Antibody substitutions at the surface of the toxin HicA

The target is the bacterial toxin HicA: MSFNPLRQLLLRLGFEERVRGSHHIFRKDCVEELINLQRDGSKAKVYQVRQVRAMIVRYGHNNEG

The starting binder is an antibody Fv: VH: EVQLVESGGNLVQPGGSLRLSCEVSGFTFRRYWMSWVRQAPGQGLEWLSIIWPSGLTYYAESVKDRFTISRPDSKNTLYLQMNSLRAEDTGTYFCARAARETPHELDVWGQGTTVTVSS VL: DIQMTQSPSSLSASVGDRVTITCQASQDIGDDLNWYQQKPGKAPKLLIYGASNLATGVSSKFSGSGSGTHFTLTISSLQPEDIATYYCQQGDDEPLSFGGGTKVEIK

Predicted starting complex, target first:
């Protein structure tokens, strides 16, 4: 999945972004874990896409309000 | 104060099983990625497995299908179930906490528990 | 999988010497390189994360540099308490991997 669409998805879901070196770190009050993205060329890293998918599954039921 | 305390290391025969525990304190366990890392006697560090706050897991190929990492919701304890043990699994086993923001920076380590696999 | 090659495997230096340890990755890992110190009989301790950032409570005698595939750890003035094995570790992808270690001793 491309980095920019995934980043924009998180921003539209209400996450706040902070940048530390190559890491883009996303926080949202009702989500306890922090989301980490990095560019791999134009794409996001595979393990980070897995993190975002898992976060949506774990918190999507509780955060659909 | 953040603490990780491993236990359960023992002498076992090849083909045997062992369950390691890592009791944590001083931080909100459910928010952090956790890893197991081992060190054979006189050798370097070998990463074994990670478990995410979500429960997602990943394993080094050397232990895949033999070892299982877990973090039951109701406990401040990380586990490593080790099955089908081999002589090359002998070593000191550390649990490690990842940094809050990044899953692959291991910022706190326990003191380790020793596993010996021998006839 | 990403292989980490660390050199030298061991070194001896005098008290006060500047010590440099190198680490090479088998592919570009950006700045996702960490350094650990392991004193004899002890657990590893994070020294440097993200190639160049000091971990909390770590002396500024330690510094890290590099990006991509080549990285260095420097100890500005070696002291007896720095006798340890030092490991690099890539954090770019799973599985994580460590270098083979550099054992540092005092002459």
């Amino acid at each position: 999945m491309s980095f920019n669409p995934l980043r924009q998805l998180l921003l539209r879901l209400g996450f706040e972004e902070r940048v530390r070196g190559s890491h883009h770190i996303f926080r949202k009050d009702c989500v306890e874990e922090l989301i980490n993205l990095q560019r791999d060329g134009s794409k996001a890293k595979v393990y980070q896409v897995r993190q975002v998918r898992a976060m949506i599954v774990r918190y999507g039921h509780n955060n659909e309000g | 104060e953040v603490q990780l305390v491993e236990s359960g290391g023992n002498l076992v025969q090849p083909g045997g099983s062992l369950r390691l525990s890592c009791e944590v304190s001083g931080f909100t366990f459910r928010r952090y990625w956790m890893s197991w890392v081992r060190q054979a006697p006189g050798q370097g560090l070998e990463w074994l497995s990670i478990i995410w706050p979500s429960g997602l897991t990943y394993y080094a190929e050397s232990v895949k299908d033999r070892f299982t990492i877990s973090r039951p919701d109701s406990k401040n304890t990380l586990y490593l179930q080790m099955n089908s043990l081999r002589a090359e699994d002998t070593g000191t086993y550390f649990c490690a906490r990842a940094a809050r923001e990044t899953p692959h920076e291991l910022d706190v380590w326990g003191q380790g528990t020793t596993v010996t696999v021998s006839s | 999988d990403i292989q980490m090659t660390q050199s030298p495997s061991s070194l001896s230096a005098s008290v006060g010497d500047r010590v440099t340890i190198t680490c090479q990755a088998s592919q570009d890992i950006g700045d996702d390189l960490n350094w650990y110190q392991q004193k004899p009989g002890k657990a590893p301790k994070l020294l440097i994360y993200g190639a160049s950032n000091l971990a909390t409570g770590v002396s500024s005698k330690f510094s890290g540099s590099g990006s991509g595939t080549h990285f260095t750890l420097t100890i500005s003035s070696l002291q007896p308490e720095d006798i340890a094995t030092y490991y690099c570790q890539q954090g770019d992808d799973e599985p994580l991997s460590f270098g083979g270690g550099t054992k540092v001793e005092i002459k």

The site combines the target's helical residues Y47, R50, Q51, A54, M55, R58 and Y59, strand residues R18, R20, H23, I25 and N36, and loop residues S22, E32, E33, L34, Q38 and K45. Binder residues are marked HC (heavy chain) or LC (light chain) and numbered sequentially along each chain; unmarked residues belong to the target. Every structure and binding effect here comes from computation, not experiment. Each step is made on the working design, the best so far, and compared with it.

Step 1. The variant with N to S at LC position 53, modelled with the target, is seemingly no different as a binder. Neither side chain makes a lasting contact from this CDR-L2 position, and the starting design stays.

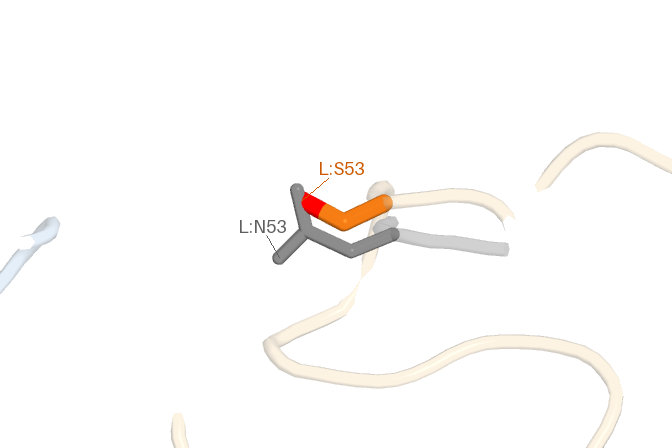
LC N53S has no target residue near enough to draw; in the close-ups, old side chains are gray, new ones orange and target residues blue. Each close-up shows one of several predicted models, with close polar atoms joined by dashes; the text counts only contacts that most of the models share.

Step 2. For binding, Y to K at HC position 58 is predicted to be inconsequential. This CDR-H2 tyrosine only grazes target R50, so little is lost when lysine makes no stable contact. It is not kept.

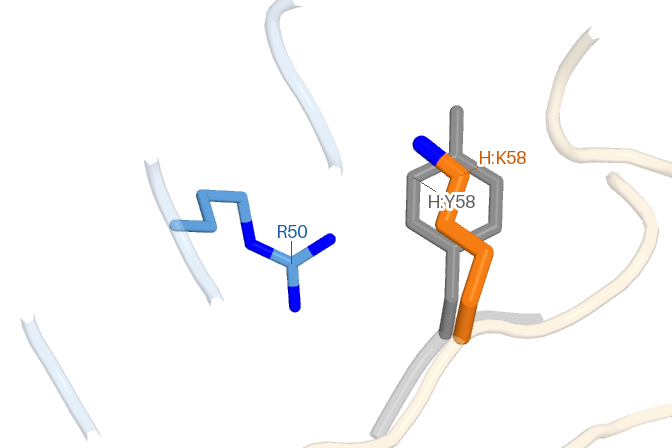
HC Y58K beside target R50.

Step 3. On the model's reading, E to G at LC position 94 is a loss for binding and is dropped. Both residues merely brush target Y47 from CDR-L3. Elsewhere, LC D32 loses its salt bridge to K45, takes over from LC D31 in bonding to S22, and settles against H23. Glycine's flexibility may unsettle the light-chain loops.

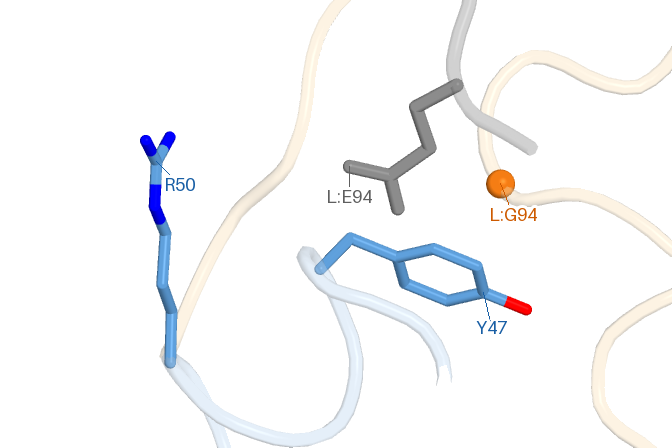
LC E94G with target Y47 and R50.

Step 4. Once R to Y at HC position 100, E to N at 101 and T to E at 102 are introduced, the predicted interaction weakens sharply. In the original CDR-H3, HC R100 bonds to the backbone of target E32 and rests on L34, while HC T102 lies against H23. HC E101 pairs with R18, touches I25 and L34, and bonds through its backbone to N36. The variant cannot be placed reliably and is discarded; lost charge pairing is one plausible cause.

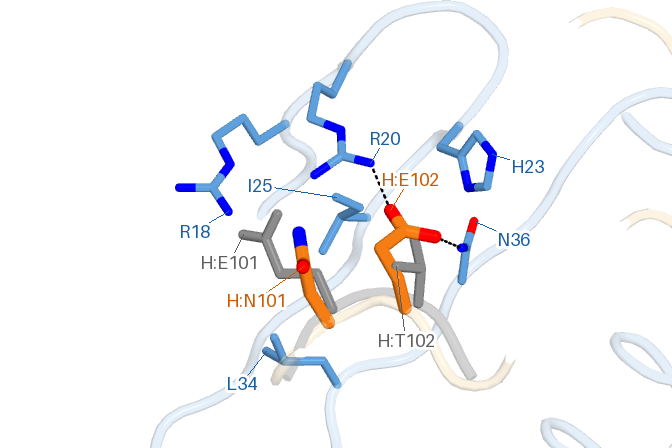
HC E101N and T102E with target R18, R20, H23, I25, L34 and N36.

Step 5. For the binder carrying W to F at HC position 52, T to H at 102 and H to F at 104, predicted association is favored over the working design. HC F52 keeps the contact with target Q51, HC F104 keeps that with Y47, and HC H102 only skims H23, N36 and Y47. HC W33 now engages E33 and L34, and HC Y58 reaches Y47, although the light chain loses some contacts with K45 and R20. Closer aromatic packing may explain the gain, but no substitution can be credited alone. All three are carried forward.

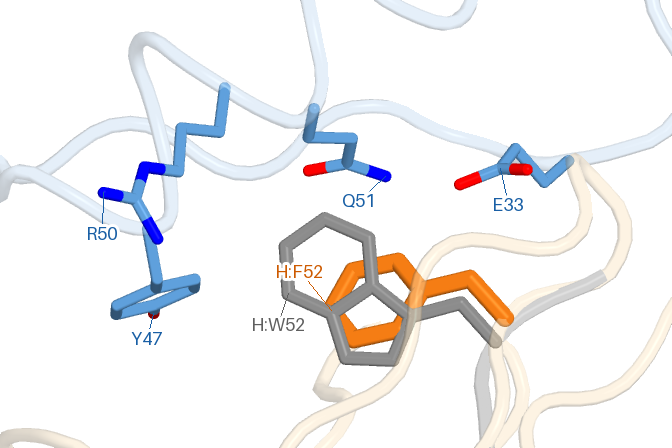
HC W52F with target E33, Y47, R50 and Q51.

Step 6. The variant with F to Y at HC position 52, S to Y at 54, L to M at 56 and Y to T at 58 is seemingly a weaker binder in the model. HC Y52 and HC M56 preserve their predecessors' contacts. HC Y54 lies against target E33, A54 and R58 but lacks serine's backbone hydrogen bond to E33. HC T58 trades packing against Y47 for a hydrogen bond to R50, which also gains HC T57 and LC E94 as partners. These additions apparently fail to offset the losses, and the set is dropped.

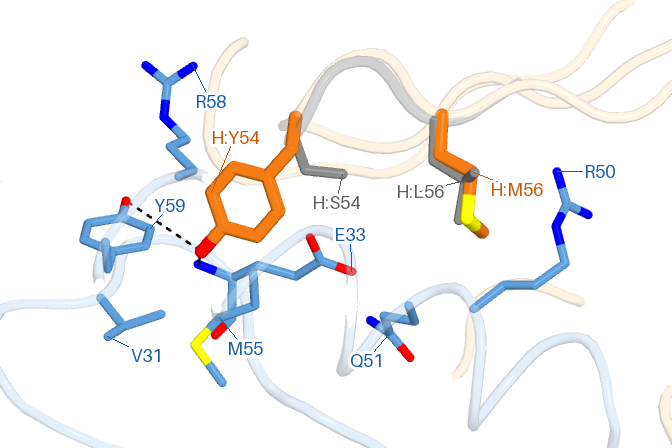
HC S54Y and L56M with target V31, E33, R50, Q51, M55, R58 and Y59.

Step 7. D to S at LC position 92 is computed to have little effect on binding. Aspartate forms a salt bridge with target K45, whereas serine hydrogen-bonds to it through both backbone and side chain. The exchange appears even, and aspartate stays.

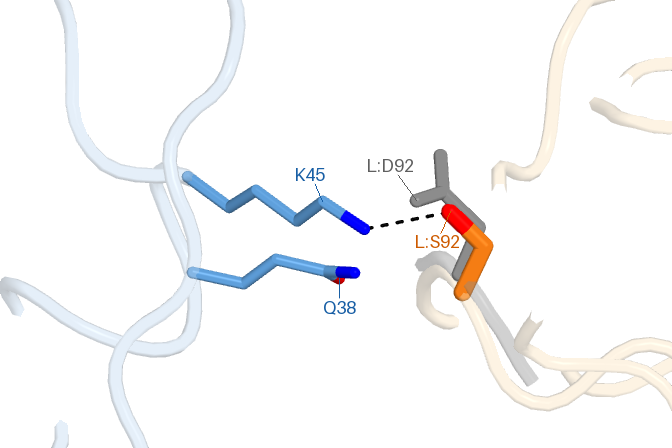
LC D92S with target Q38 and K45.

Step 8. As modelled, D to N at LC position 32 is a gain for binding. This CDR-L1 residue keeps its hydrogen bond to target Q38 and gives up the one to H23, while neighboring LC D31 now bonds to both. HC F52 also gains contact with E33, and HC E101 leaves L34. A neutral amide, which both donates and accepts hydrogen bonds, may organize this polar patch better than a second adjacent carboxylate. LC N32 joins the working design.

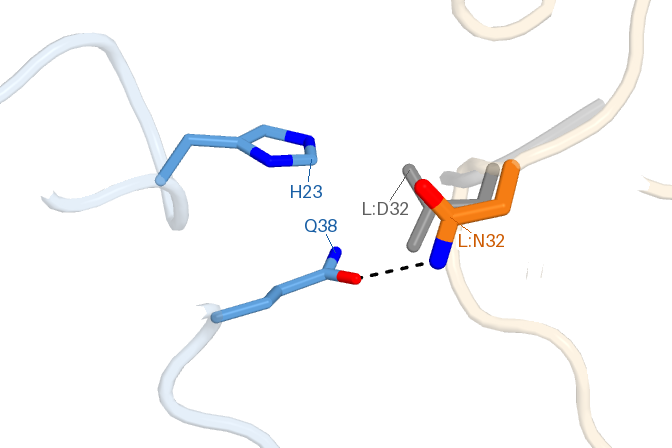
LC D32N with target H23 and Q38.

Step 9. Once W to K at HC position 33, G to D at LC position 30 and S to D at LC position 52 are introduced, the predicted interaction persists essentially unaltered. Lysine gives up tryptophan's CDR-H1 contacts with target E33 and L34, while LC D30 adds hydrogen bonds to S22 and Q38 where glycine had none. LC position 52 stays clear of the target. Gains and losses may cancel, and the set is not adopted.

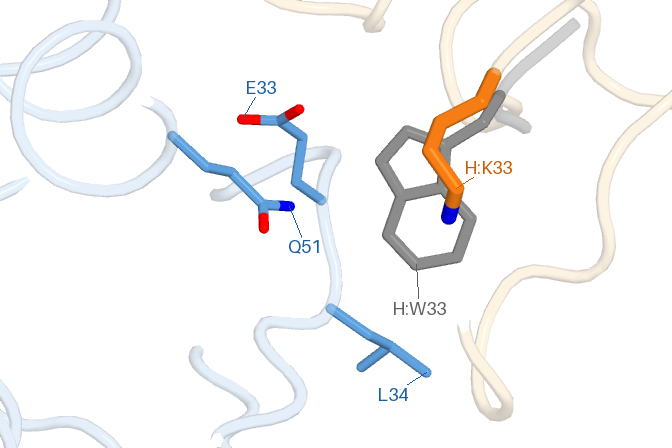
HC W33K with target E33, L34 and Q51.

Step 10. With F to L at HC position 52, S to N at 54, F to L at 104 and D to S at LC position 28, predicted association is strongly disfavored. The leucines still reach target Q51 and Y47, respectively, but HC L52 loses E33. HC N54 makes only glancing contacts in place of serine's backbone bond to E33 and packing against A54 and R58. HC W33 shifts from E33 and L34 toward Y47 and Q51, while LC position 28 remains uninvolved. Leucine may fill these spaces less well than a flat ring. None is kept.

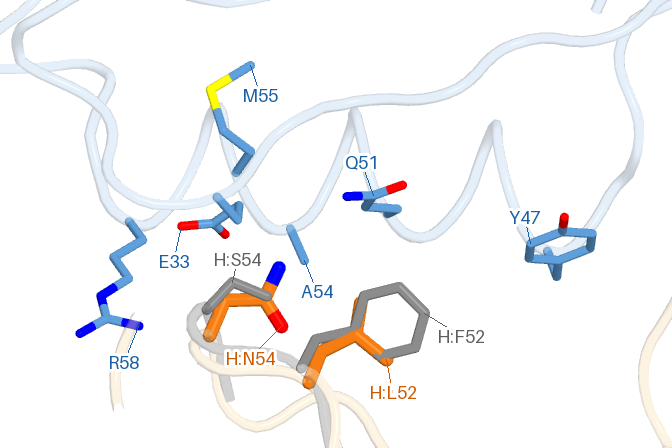
HC S54N and F52L with target E33, Y47, Q51, A54, M55 and R58.

Step 11. The variant with D to S at LC position 92, now modelled in the presence of LC N32, is seemingly no different as a binder. Hydrogen bonds again replace the salt bridge to target K45, suggesting that this lysine needs no charged partner here. The working design stands.

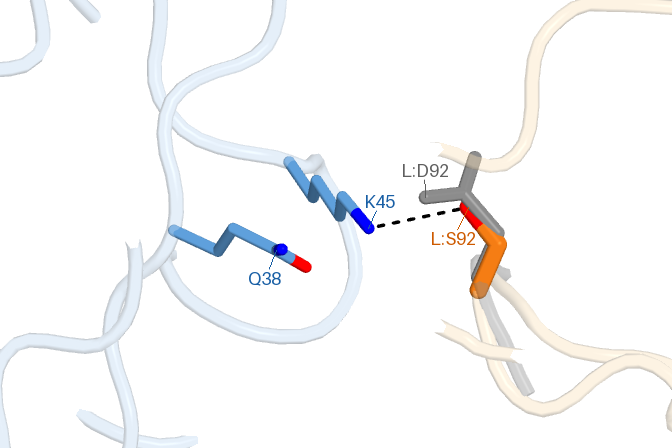
LC D92S with target Q38 and K45.

Step 12. For binding, N to S at LC position 53, D to S at 92 and E to P at 94 are together predicted to be inconsequential. LC S53 makes no contact, LC S92 hydrogen-bonds to target K45, and LC D93 takes up the salt bridge. LC P94 rests against Y47, which glutamate only brushed. The extra packing brings no clear advantage, and the set is left aside.

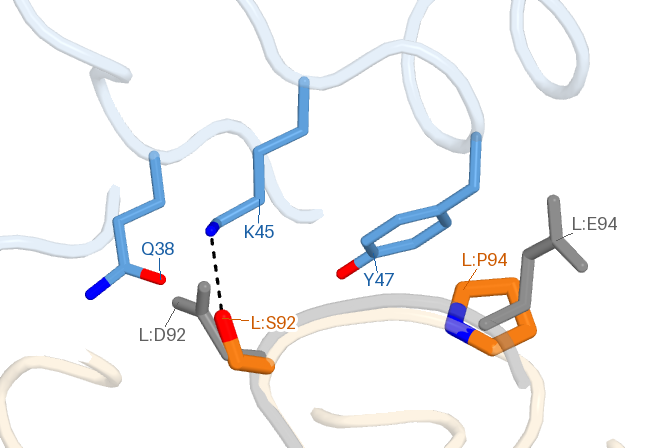
LC D92S and E94P with target Q38, K45 and Y47.

Step 13. By computation, R to E at HC position 31, F to L at HC position 52, N to R at LC position 32 and D to N at LC position 93 are a large loss for binding. HC E31 puts an acid against target E32 where a salt bridge stood. LC R32 loses the hydrogen bond to Q38, though LC N93 draws closer to Y47. HC L52 again loses E33, and HC W33 shifts as in step 10. That recurrence casts suspicion on leucine without isolating it. The set is discarded.

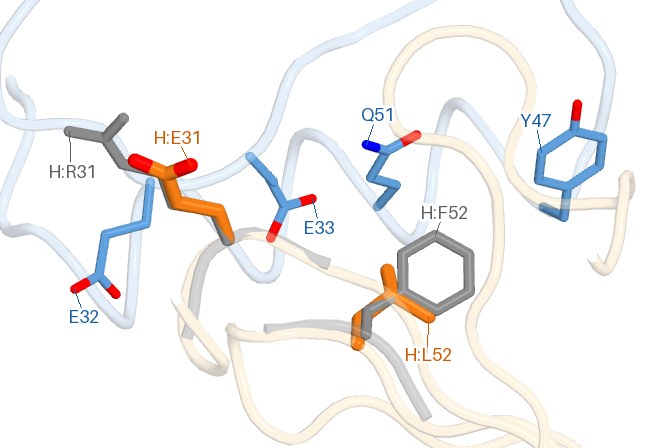
HC F52L and R31E with target E32, E33, Y47 and Q51.

Step 14. Once P to K at HC position 53, Y to Q at HC position 58 and D to Q at LC position 92 are introduced, the predicted interaction weakens greatly. The original residues contact target E33, Y47 with R50, and K45, respectively. Removing proline may disturb the shape of CDR-H2, but the modelled complex is too uncertain to show a cause. The working design is unchanged.

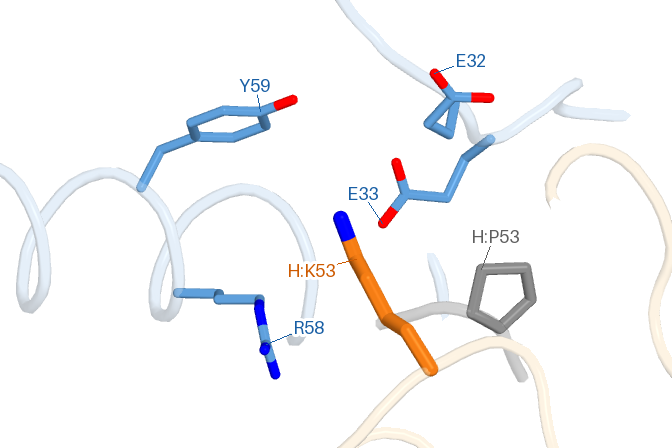
HC P53K with target E32, E33, R58 and Y59.

Step 15. For the binder carrying R to K at HC position 31, Y to R at HC position 58, D to R at LC position 28 and N to P at LC position 32, predicted association is disfavored. HC K31 touches target E32 without the salt bridge. HC R58 leaves Y47 and brings positive charge close to R50. LC P32 cannot donate the hydrogen bond to Q38, LC D31 loses its own bond there, and LC R28 contacts nothing. Repulsion and lost polar contacts probably share the blame, and the set is dropped.

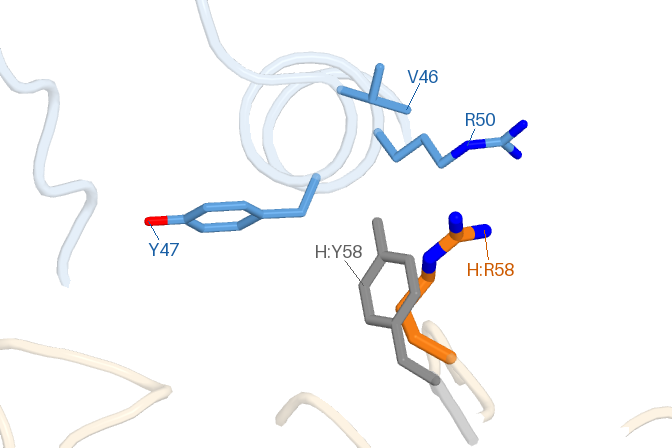
HC Y58R with target V46, Y47 and R50.

Step 16. The variant with F to K at HC position 104, D to N at LC position 92 and D to F at LC position 93 is seemingly a far weaker binder in the model. It removes the ring against target Y47 and both CDR-L3 acids near K45. Adding lysine near this basic patch may be costly, but no dependable arrangement emerges to confirm it. None is retained.

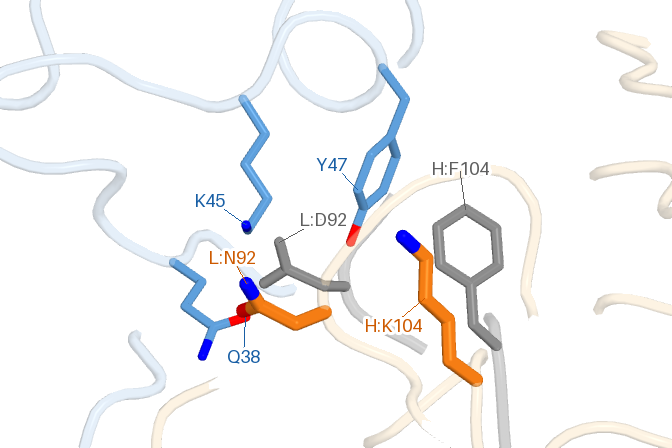
LC D92N and HC F104K with target Q38, K45 and Y47.

Step 17. For binding, W to K at HC position 33, with G to D at LC position 30, D to S at 92 and E to P at 94, is predicted to be beneficial. HC K33 relinquishes target E33 and L34, but LC D30 bonds to S22 and rests against Q38, and LC S92 hydrogen-bonds to K45. LC P94 and HC F52 both now meet Y47, the latter leaving E33, and HC P103 reaches H23. These substitutions appear in the neutral sets of steps 9 and 12, so the benefit seems to depend on combination, perhaps through fuller enclosure of Y47. All four are carried forward.

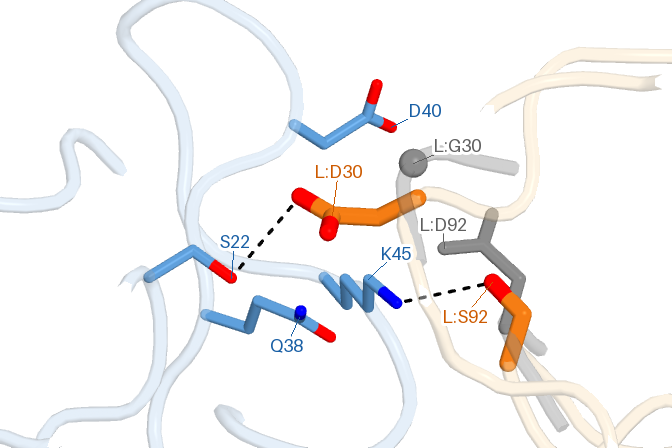
LC D92S and G30D with target S22, Q38, D40 and K45.

Step 18. In the model, R to W at HC position 31, L to Q at 56, E to D at 101 and D to E at LC position 93 amount to a loss for binding. HC W31 touches target E32 but cannot form a salt bridge. The shorter HC D101 holds R20 and N36 but no longer reaches R18 or I25, and framework HC D73 loses its pairing with R58. New hydrogen bonds from HC Q56 to the backbone of Y47 and Q51, and packing of LC E93 against Y47, apparently do not compensate. The set is dropped.

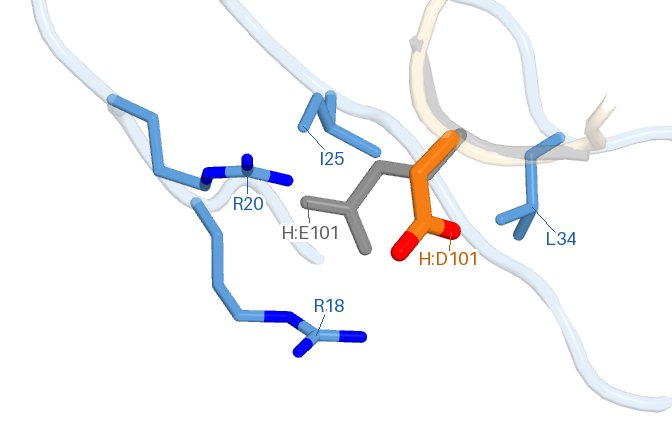
HC E101D with target R18, R20, I25 and L34.

The best design is that of step 17, predicted to bind far better than the start, with a confidently modelled interface. It carries HC W33K, W52F, T102H and H104F, and LC G30D, D32N, D92S and E94P.

Its sequence is: VH: EVQLVESGGNLVQPGGSLRLSCEVSGFTFRRYKMSWVRQAPGQGLEWLSIIFPSGLTYYAESVKDRFTISRPDSKNTLYLQMNSLRAEDTGTYFCARAAREHPFELDVWGQGTTVTVSS VL: DIQMTQSPSSLSASVGDRVTITCQASQDIDDNLNWYQQKPGKAPKLLIYGASNLATGVSSKFSGSGSGTHFTLTISSLQPEDIATYYCQQGSDPPLSFGGGTKVEIK

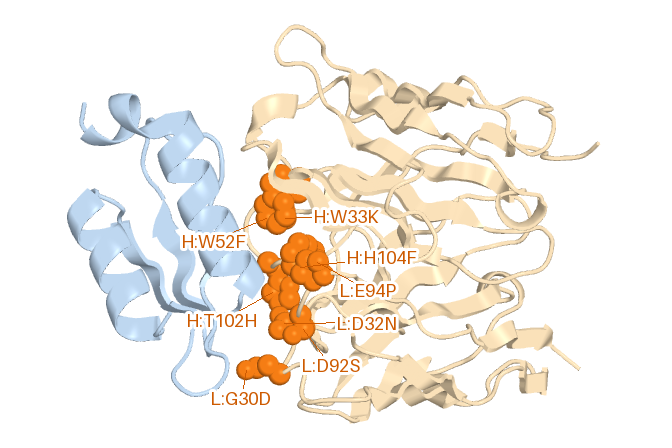
The final complex, with the target pale blue, the binder pale orange and side chains that differ from the start shown as orange spheres.

The predictions favor matched charges around a ring-rich patch, though most preferences are inferred from grouped substitutions. Target E32 suits arginines at HC positions 30, 31 and 100, while R18 and R20 suit the reach of glutamate at HC position 101. Target Y47 is best surrounded by HC F52, Y58 and F104 and LC P94, with HC L56 against R50 and Q51, and compact HC P53 and S54 beside E33. The polar edge of S22, H23, Q38 and K45 favors short hydrogen-bonding side chains: LC D30, D31, N32 and either serine or aspartate at LC position 92.

The clearest single preferences are asparagine over aspartate at LC position 32 and avoiding glycine at LC position 94. The predictions also discourage combinations that break the salt bridges to target E32 or R18, replace the phenylalanines with leucine or lysine, remove HC P53, or press arginine against target R50.